Designing an antibody Fv against phosphocarrier protein NPr

A glutamate on a helix is the most distinctive residue of this site on the bacterial phosphocarrier protein NPr. Around it lie other acidic side chains, several alanines and a small hydrophobic patch. All structures and binding changes described here came from computation, and none was measured in the lab.

Target sequence: MTKCTLKIVNEKGLHARASAKLVEVVEAFDAQAEVAKDGMSASGDSIMGLLMLAASKGTFIDVETSGPDAEALAEALTALVADKFGEGA

Starting Fv: VH: EVKLVESGGGLVQPGGSLRLSCATSGFDFEDFYMAWVRQPPGKALEWLAFIRTPIRSGTTDYSASVKGRFTISRDNSQSILYLQMNTLRAEDSATYYCARVNAVYYPLDYWGQGTLVTVSA VL: QVLMTQTPLSLPVSLGDQASISCRSSQSIDVSNPFNSFEWYLQKPGQSPKLLIYKASNRFSGVPDRFSGSGSGTDFTLKISRVEAEDLGVYYCFQNIGGQGTFGGGTKLEIK

Folding the sequences together gives this model.
Amino acid sequence: MTKCTLKIVNEKGLHARASAKLVEVVEAFDAQAEVAKDGMSASGDSIMGLLMLAASKGTFIDVETSGPDAEALAEALTALVADKFGEGA
Amino acid sequence: EVKLVESGGGLVQPGGSLRLSCATSGFDFEDFYMAWVRQPPGKALEWLAFIRTPIRSGTTDYSASVKGRFTISRDNSQSILYLQMNTLRAEDSATYYCARVNAVYYPLDYWGQGTLVTVSA
Amino acid sequence: QVLMTQTPLSLPVSLGDQASISCRSSQSIDVSNPFNSFEWYLQKPGQSPKLLIYKASNRFSGVPDRFSGSGSGTDFTLKISRVEAEDLGVYYCFQNIGGQGTFGGGTKLEIK
């Protein structure tokens, strides 16, 4: 089980397209992710759940990964968020 | 913006040593793997080495052509990648590129402009 | 050691043509495995290489949709639907299995 806290740095935050990219990355690994903010949590494979977190620029999400690829998934999600979900802003 | 700038290239005699540096900016260096790739004049690209993040204990991989002679390393506090090249040979003459490796599927997504190394008697 | 064979070595085209570049690997590359990689890079004259395609078929940010990648196993293809002057240069395929990366020999896209 791997835990990390990620700062949202893209302009639109964890909106629909960013959430979809997060789900895509989670589903590529033999692992699961739980994403939490402000006492709420969502599965990393649920676009609607991630949207409900309302994570905006400058806020933090807590990510917990589990399963055989837990460390690789945590690393990939860290890079994804740091790279603004592939968005230029 | 993501920037990578190689330096330290030059003329060196066979059997000599040289250390290349890659100064990086515009991203959180410690969150990304890094790589060295070379290109002899007029020839194809050749991957040389990868170095992983501190989360992966900074583990490394080398091509057979340079294993035992070259050492990739990183200074995460200064955001600098290094390539120590020992026992240089004429066939090591090339432009050397550093590249950032994204941990999402591991592409070499940003490259520096390269630094030229010439090994000649 | 995975060998990557690109064909053709040189591909002369007229602007507006479709171009197709092949890369064959000596070992099967399972691109559904997130730890394996297969990319296409373009090196324009006098420039550093730039990423075009990753995971065999995904366009990198900013890459025009006239570029498409396909293939699986040992056979991979890059297609350019309508060649523009900015597409000229040398294309390289690249694979990484187990931390051991290999480039293909390159395909030069040039004007007839």

H: and L: mark the binder's heavy and light chains, and residues without a prefix are the target's. Numbering is sequential along each chain and follows no antibody scheme.

In the starting model, that glutamate, Glu75, took hydrogen bonds from H:Tyr33 and H:Thr53 and formed a salt bridge with H:Arg56. In CDR-H3, H:Val104 lay against Ala76 and Leu80, while H:Arg100 paired with Asp83. CDR-L1 covered the area around Phe29.

Trial 1. Per the model, H:Y105G probably impaired recognition of the target relative to the starting design. This CDR-H3 tyrosine had rested against Ala28, and with glycine the Fv could not be placed reliably. Losing the ring or loosening the loop could each account for that.

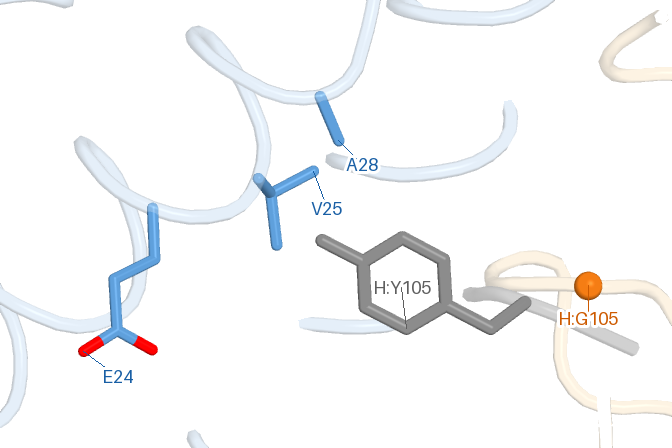
H:Y105G near Glu24, Val25 and Ala28, with the old side chain in gray, the new residue in orange and the target's residues in blue. Throughout, dashed lines are the polar contacts of just the one model drawn; only those that persist from model to model count as bonds in the text.

Trial 2. H:Y33E/H:R56T/L:P34L was likely a setback, by prediction. H:Tyr33 and H:Arg56 had both held Glu75, and L:Pro34 had touched Ala28 and Phe29. No dependable complex emerged. Adding an acid beside Glu75 while removing its positive partner looked unfavorable, though the substitutions were not separated.

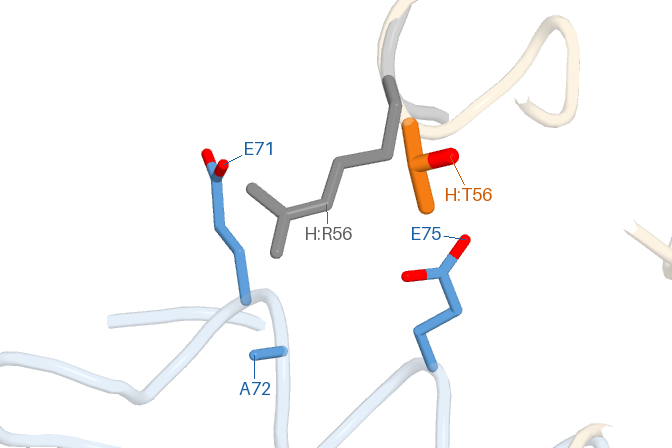
H:R56T with Glu71, Ala72 and Glu75, the variant superimposed on the earlier pose.

Trial 3. The L:P34G/L:F35Y/L:S61I form was predicted to grip the target less tightly. L:Pro34 and L:Phe35 had shared Phe29, with the binder's ring also reaching Asp69 and Ala72, while L:Ser61 in CDR-L2 only grazed Gly86. The new binding mode was uncertain. Exchanging proline for glycine may have made CDR-L1 too flexible.

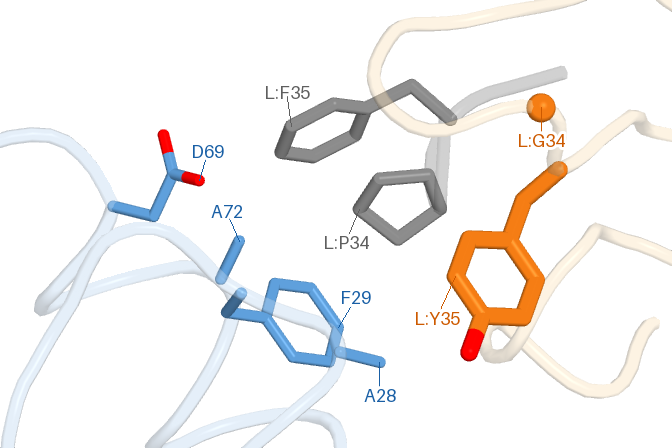
L:P34G/L:F35Y overlaid on the earlier pose, with Ala28, Phe29, Asp69 and Ala72.

Trial 4. With H:D31N/H:V104S/L:S61N, the binder underperformed the best design so far in the calculation. H:Asp31 had leaned on Thr78, and H:Val104 on Ala76 and Leu80. A polar serine would suit that nonpolar patch poorly, but with several changes and no trustworthy pose, this remained a suspicion.

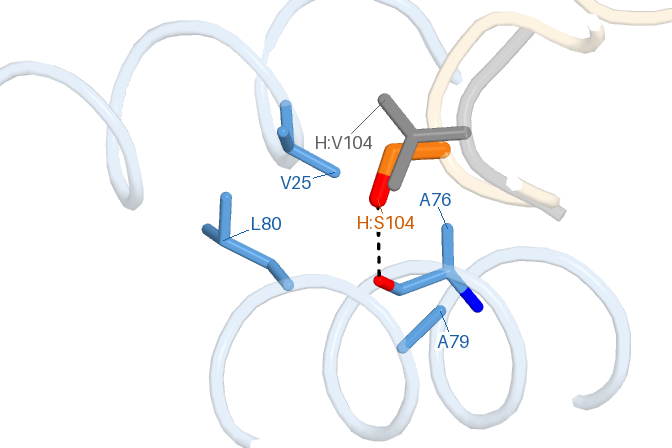
H:V104S beside Val25, Ala76, Ala79 and Leu80.

Trial 5. The H:N102L variant was expected to bind less avidly than the best design so far. This CDR-H3 asparagine had only brushed Ala79 and Asp83, yet leucine left the complex ill defined. A small polar amide may fit beside Asp83, or support the loop, better than a branched hydrocarbon.

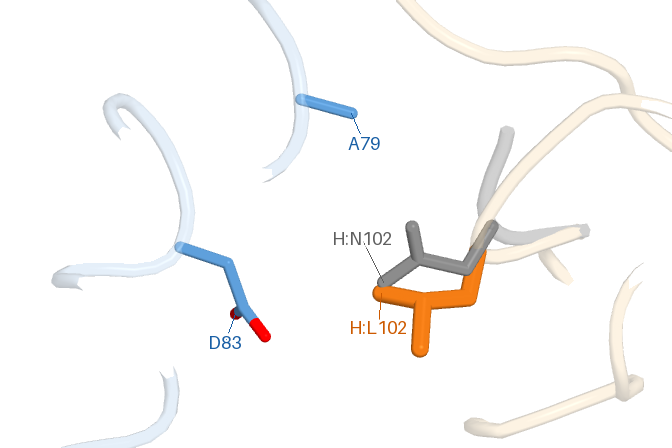
H:N102L placed on the earlier pose, near Ala79 and Asp83.

Trial 6. According to the model, H:D31E/H:R56H/H:N102G probably weakened recognition. The old residues had met Thr78, Glu75 and, faintly, Ala79 and Asp83, and the variant found no convincing placement. Histidine is shorter than arginine and mostly neutral, so a lost salt bridge to Glu75 was one plausible cause.

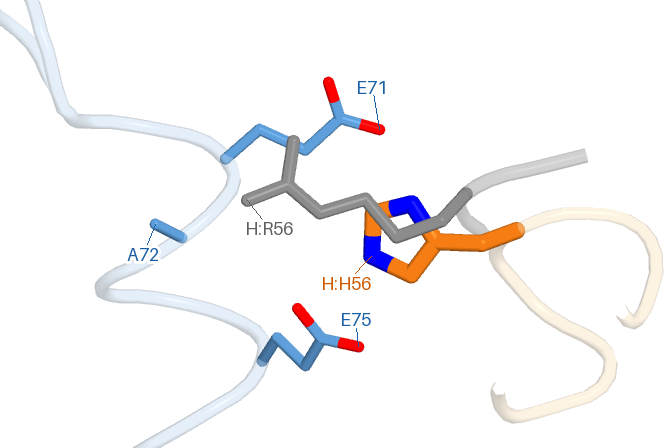
H:R56H alongside Glu71, Ala72 and Glu75.

Trial 7. H:P54S/H:G58Y/L:V31L was a large predicted improvement and replaced the starting design as the best so far. None of these positions touched the target consistently, before or after. However, H:Ile55, between the CDR-H2 substitutions, now settled against Glu71 and Glu75. Proline and glycine strongly influence backbone shape, so replacing them may have repositioned the loop. All three substitutions were carried forward, and none could be credited alone.

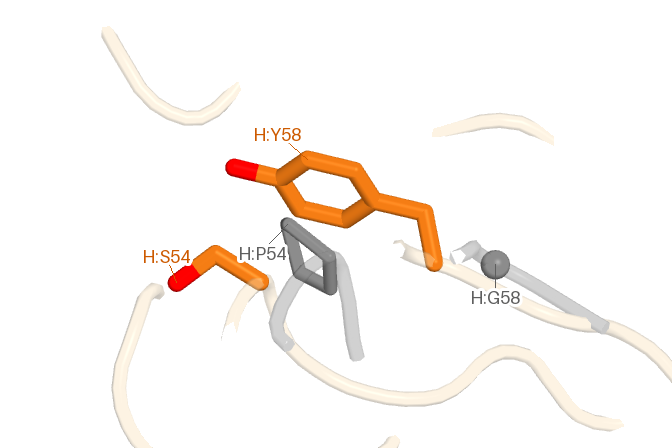
H:P54S/H:G58Y, with no target residue near enough to draw.

Trial 8. The H:N102Y form was predicted to hold the target far less tightly than the best design so far. Where asparagine had skimmed Ala79 and Asp83, tyrosine gave no reliable complex. Together with the leucine result, this suggested little room for a larger side chain.

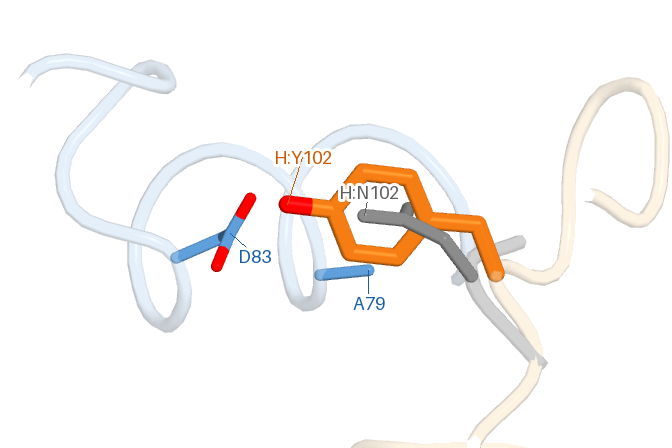
H:N102Y superimposed on the earlier pose, with Ala79 and Asp83.

Trial 9. With H:Y33W, the modelled binder far outperformed the best design so far, and the substitution was kept. Like tyrosine, this CDR-H1 tryptophan lay against Glu75 and hydrogen-bonded to it. Nearby, H:Thr53 gained packing and a backbone hydrogen bond with Glu75, and H:Arg56 reached Glu71. The broader indole presumably filled the space better while retaining a donor, helping CDR-H2 close around the glutamate.

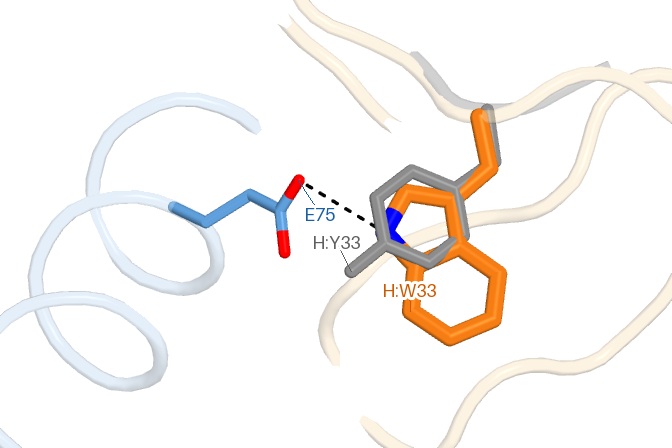
H:Y33W next to Glu75.

Trial 10. The H:T53I/H:I55V/H:Y105N variant was computed to bind less avidly than the best design so far. H:Ile53 touched Glu75 and Thr78 but lacked the threonine's hydrogen bonds to Glu75. H:Val55 kept Ala74 and Glu75 while losing Glu71, and H:Asn105 gave up faint contacts with Glu24 and Ala28. The missing hydrogen bonds seemed the likeliest cost, although that was not isolated.

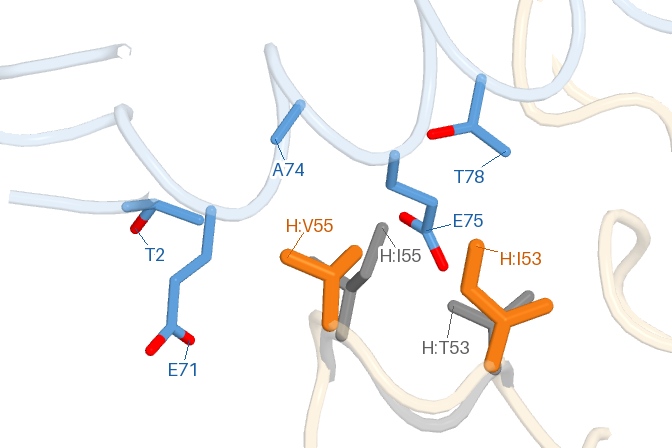
H:T53I/H:I55V among Thr2, Glu71, Ala74, Glu75 and Thr78.

Trial 11. Per the model, H:W33R probably impaired recognition severely. Arginine still lay against Glu75 and formed a salt bridge in place of the tryptophan's hydrogen bond. Since H:Arg56 already supplied a countercharge, another may have added too little to repay the loss of a rigid aromatic surface.

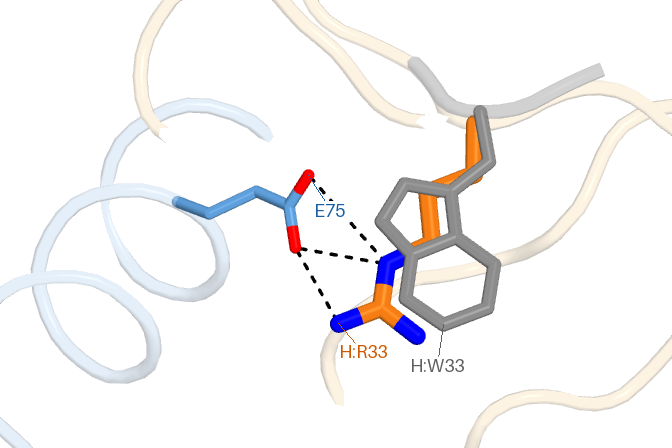
H:W33R beside Glu75.

Trial 12. H:D31A was likely an improvement, by the model's estimate, and was carried forward. Alanine kept the CDR-H1 contact with Thr78 and dropped the one with Ala82, while neighboring H:Phe32 gained Asp83. Removing a negative charge near an acidic helix may have let the loop sit more comfortably.

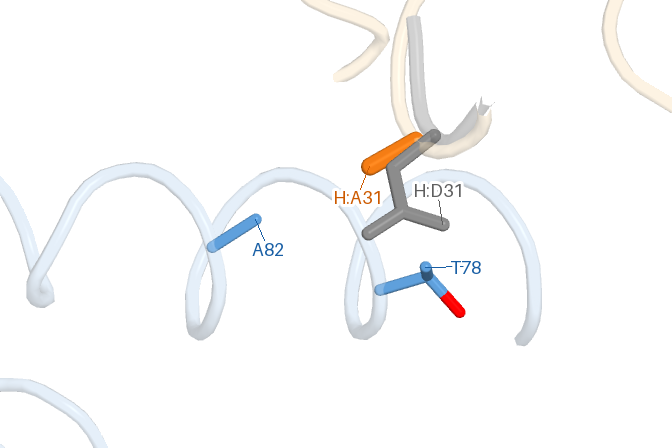
H:D31A with Thr78 and Ala82.

Trial 13. The H:A31S/H:W33D/L:F35Y form was predicted to grip far less tightly. H:Asp33 put a negative charge beside Glu75, H:Thr53 lost its hold on that glutamate, and H:Ser31 only grazed Thr78, Ala79 and Ala82. L:Tyr35 left Phe29 and Asp69, hydrogen-bonding to Glu71 and the Ala72 backbone. These bonds, and a new one from H:Tyr106 to Glu75, apparently could not offset the disruption.

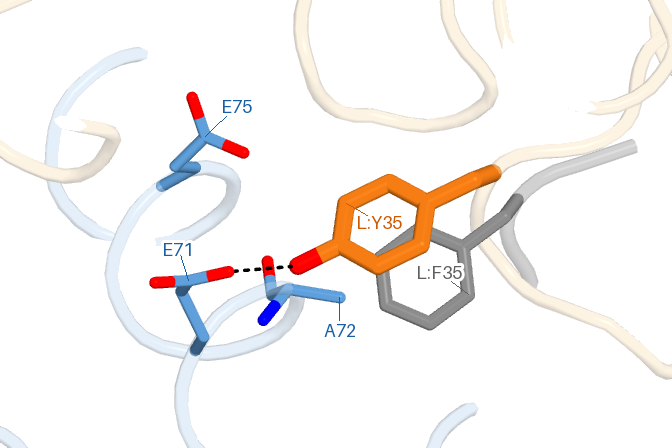
L:F35Y with Glu71, Ala72 and Glu75, the old binder overlaid on the new pose.

Trial 14. With H:A103L, the binder fell far short of the best design so far in the prediction. This CDR-H3 alanine had touched Glu75, and leucine added Ala76 and Ala79. Meanwhile H:Val104 lost Ala76, H:Ala31 lost Thr78, and H:Thr53 lost its backbone hydrogen bond to Glu75. The extra bulk probably acted as a wedge, gaining contacts at its neighbors' expense.

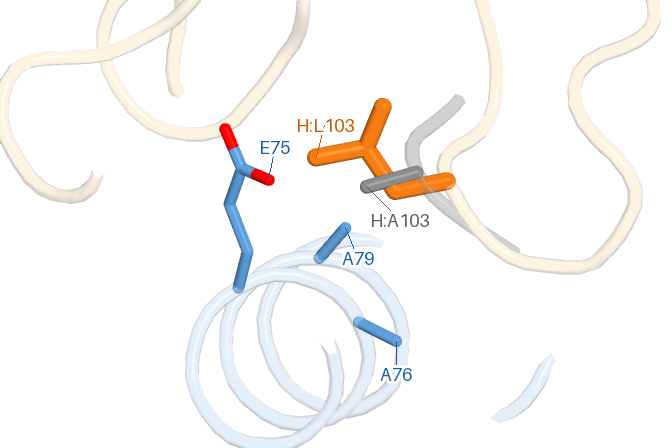
H:A103L with Glu75, Ala76 and Ala79.

Trial 15. The H:A31S/L:P34F/L:F35R variant was expected to bind less avidly than the best design so far. L:Arg35 made a salt bridge with Asp69 but surrendered the ring's packing against Phe29, Asp69 and Ala72. L:Phe34 kept Phe29 without Ala28, and H:Ser31 again loosened the Thr78 contact. The new charge pair seemed insufficient to replace the lost packing.

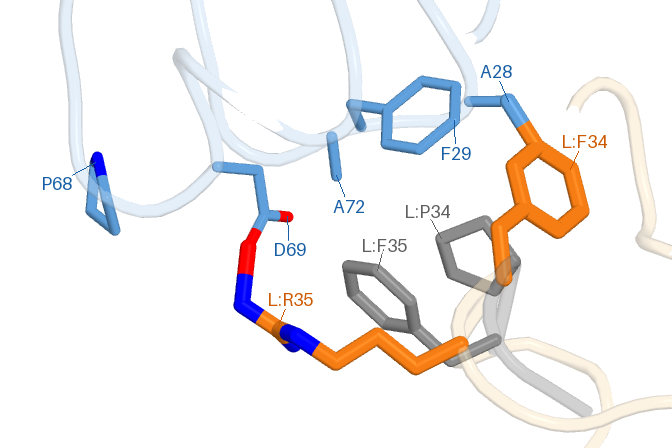
L:P34F/L:F35R near Ala28, Phe29, Pro68, Asp69 and Ala72.

Trial 16. In the model, H:F32W/H:T53D/H:I55R probably damaged recognition badly. H:Phe32 had covered Ala79, Ala82 and Asp83, H:Thr53 had bonded to Glu75, and H:Ile55 had spanned Glu71, Ala74 and Glu75. The variant had no credible docked arrangement. Repulsion between H:Asp53 and Glu75 was a reasonable guess, but either larger side chain could have contributed.

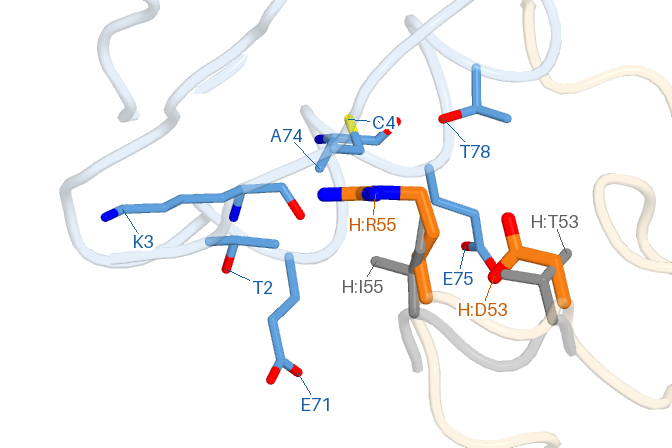
H:T53D/H:I55R set onto the earlier pose, with Thr2, Lys3, Cys4, Glu71, Ala74, Glu75 and Thr78.

Trial 17. H:R56D was a large predicted setback. Arginine had lain along Glu71 and Glu75 and formed a salt bridge with the latter, whereas aspartate faced Glu75 with a like charge. H:Ile55 also lost Ala74, though H:Tyr105 regained Ala28. As a lone substitution, this gave the clearest evidence that charge matters at this position.

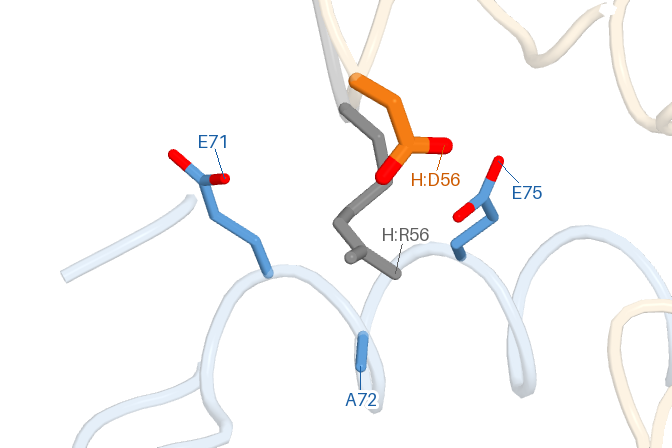
H:R56D near Glu71, Ala72 and Glu75.

Trial 18. The H:I55L form was predicted to grip about as tightly as the best design so far, and isoleucine was retained. Leucine preserved the contacts with Ala74 and Glu75 but not Glu71, suggesting that this last one was dispensable.

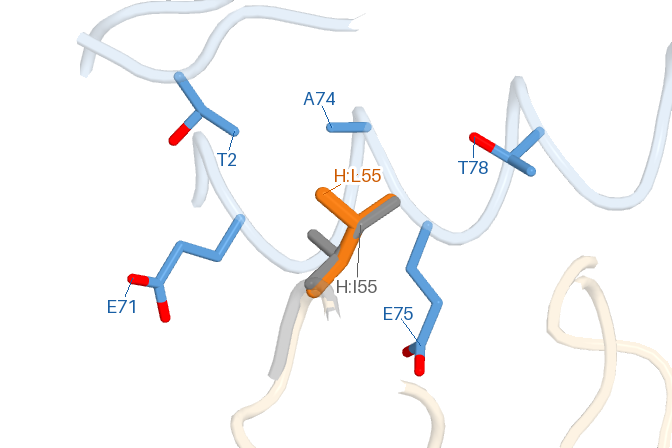
H:I55L among Thr2, Glu71, Ala74, Glu75 and Thr78.

The overall best design came from trial 12 and carried H:D31A/H:Y33W/H:P54S/H:G58Y/L:V31L. Its predicted binding was far better than that of the start, and its interface was modelled with confidence.

Final Fv: VH: EVKLVESGGGLVQPGGSLRLSCATSGFDFEAFWMAWVRQPPGKALEWLAFIRTSIRSYTTDYSASVKGRFTISRDNSQSILYLQMNTLRAEDSATYYCARVNAVYYPLDYWGQGTLVTVSA VL: QVLMTQTPLSLPVSLGDQASISCRSSQSIDLSNPFNSFEWYLQKPGQSPKLLIYKASNRFSGVPDRFSGSGSGTDFTLKISRVEAEDLGVYYCFQNIGGQGTFGGGTKLEIK

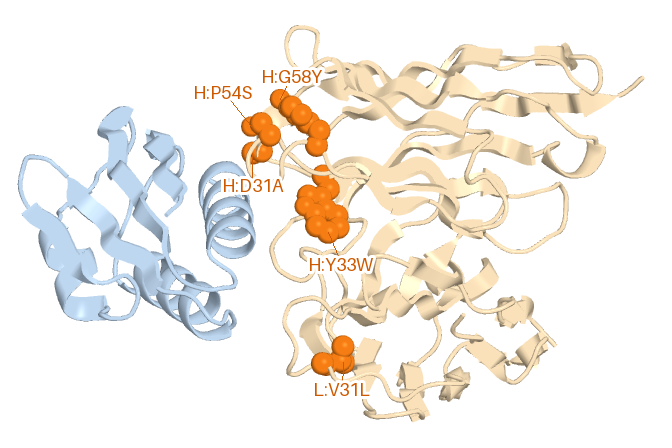
The whole final complex, with the target in pale blue, the binder in pale orange and the side chains that differ from the start as orange spheres.

The predictions favored, above all, a snug enclosure for Glu75. That meant an aromatic hydrogen-bond donor at H:33, with tryptophan the best tried, a small hydroxyl side chain at H:53, arginine at H:56 and a residue as small as alanine at H:103. Either isoleucine or leucine served at H:55. H:Ser54, H:Tyr58 and L:Leu31 helped as a group without steady contacts of their own.

Farther along the helix, the model preferred alanine to aspartate at H:31. The best design also kept H:Phe32 over Ala79, H:Arg100 paired with Asp83, and H:Asn102, which ended up hydrogen-bonded to Asp83. Nonpolar packing came from H:Val104 on Val25, Ala76 and Leu80, and from L:Pro34 and L:Phe35 around Phe29, although these positions were only changed alongside others. The predictions argued against acids facing Glu75, extra bulk at H:102 or H:103, glycine at H:105, and trading a well-seated aromatic ring for a salt bridge.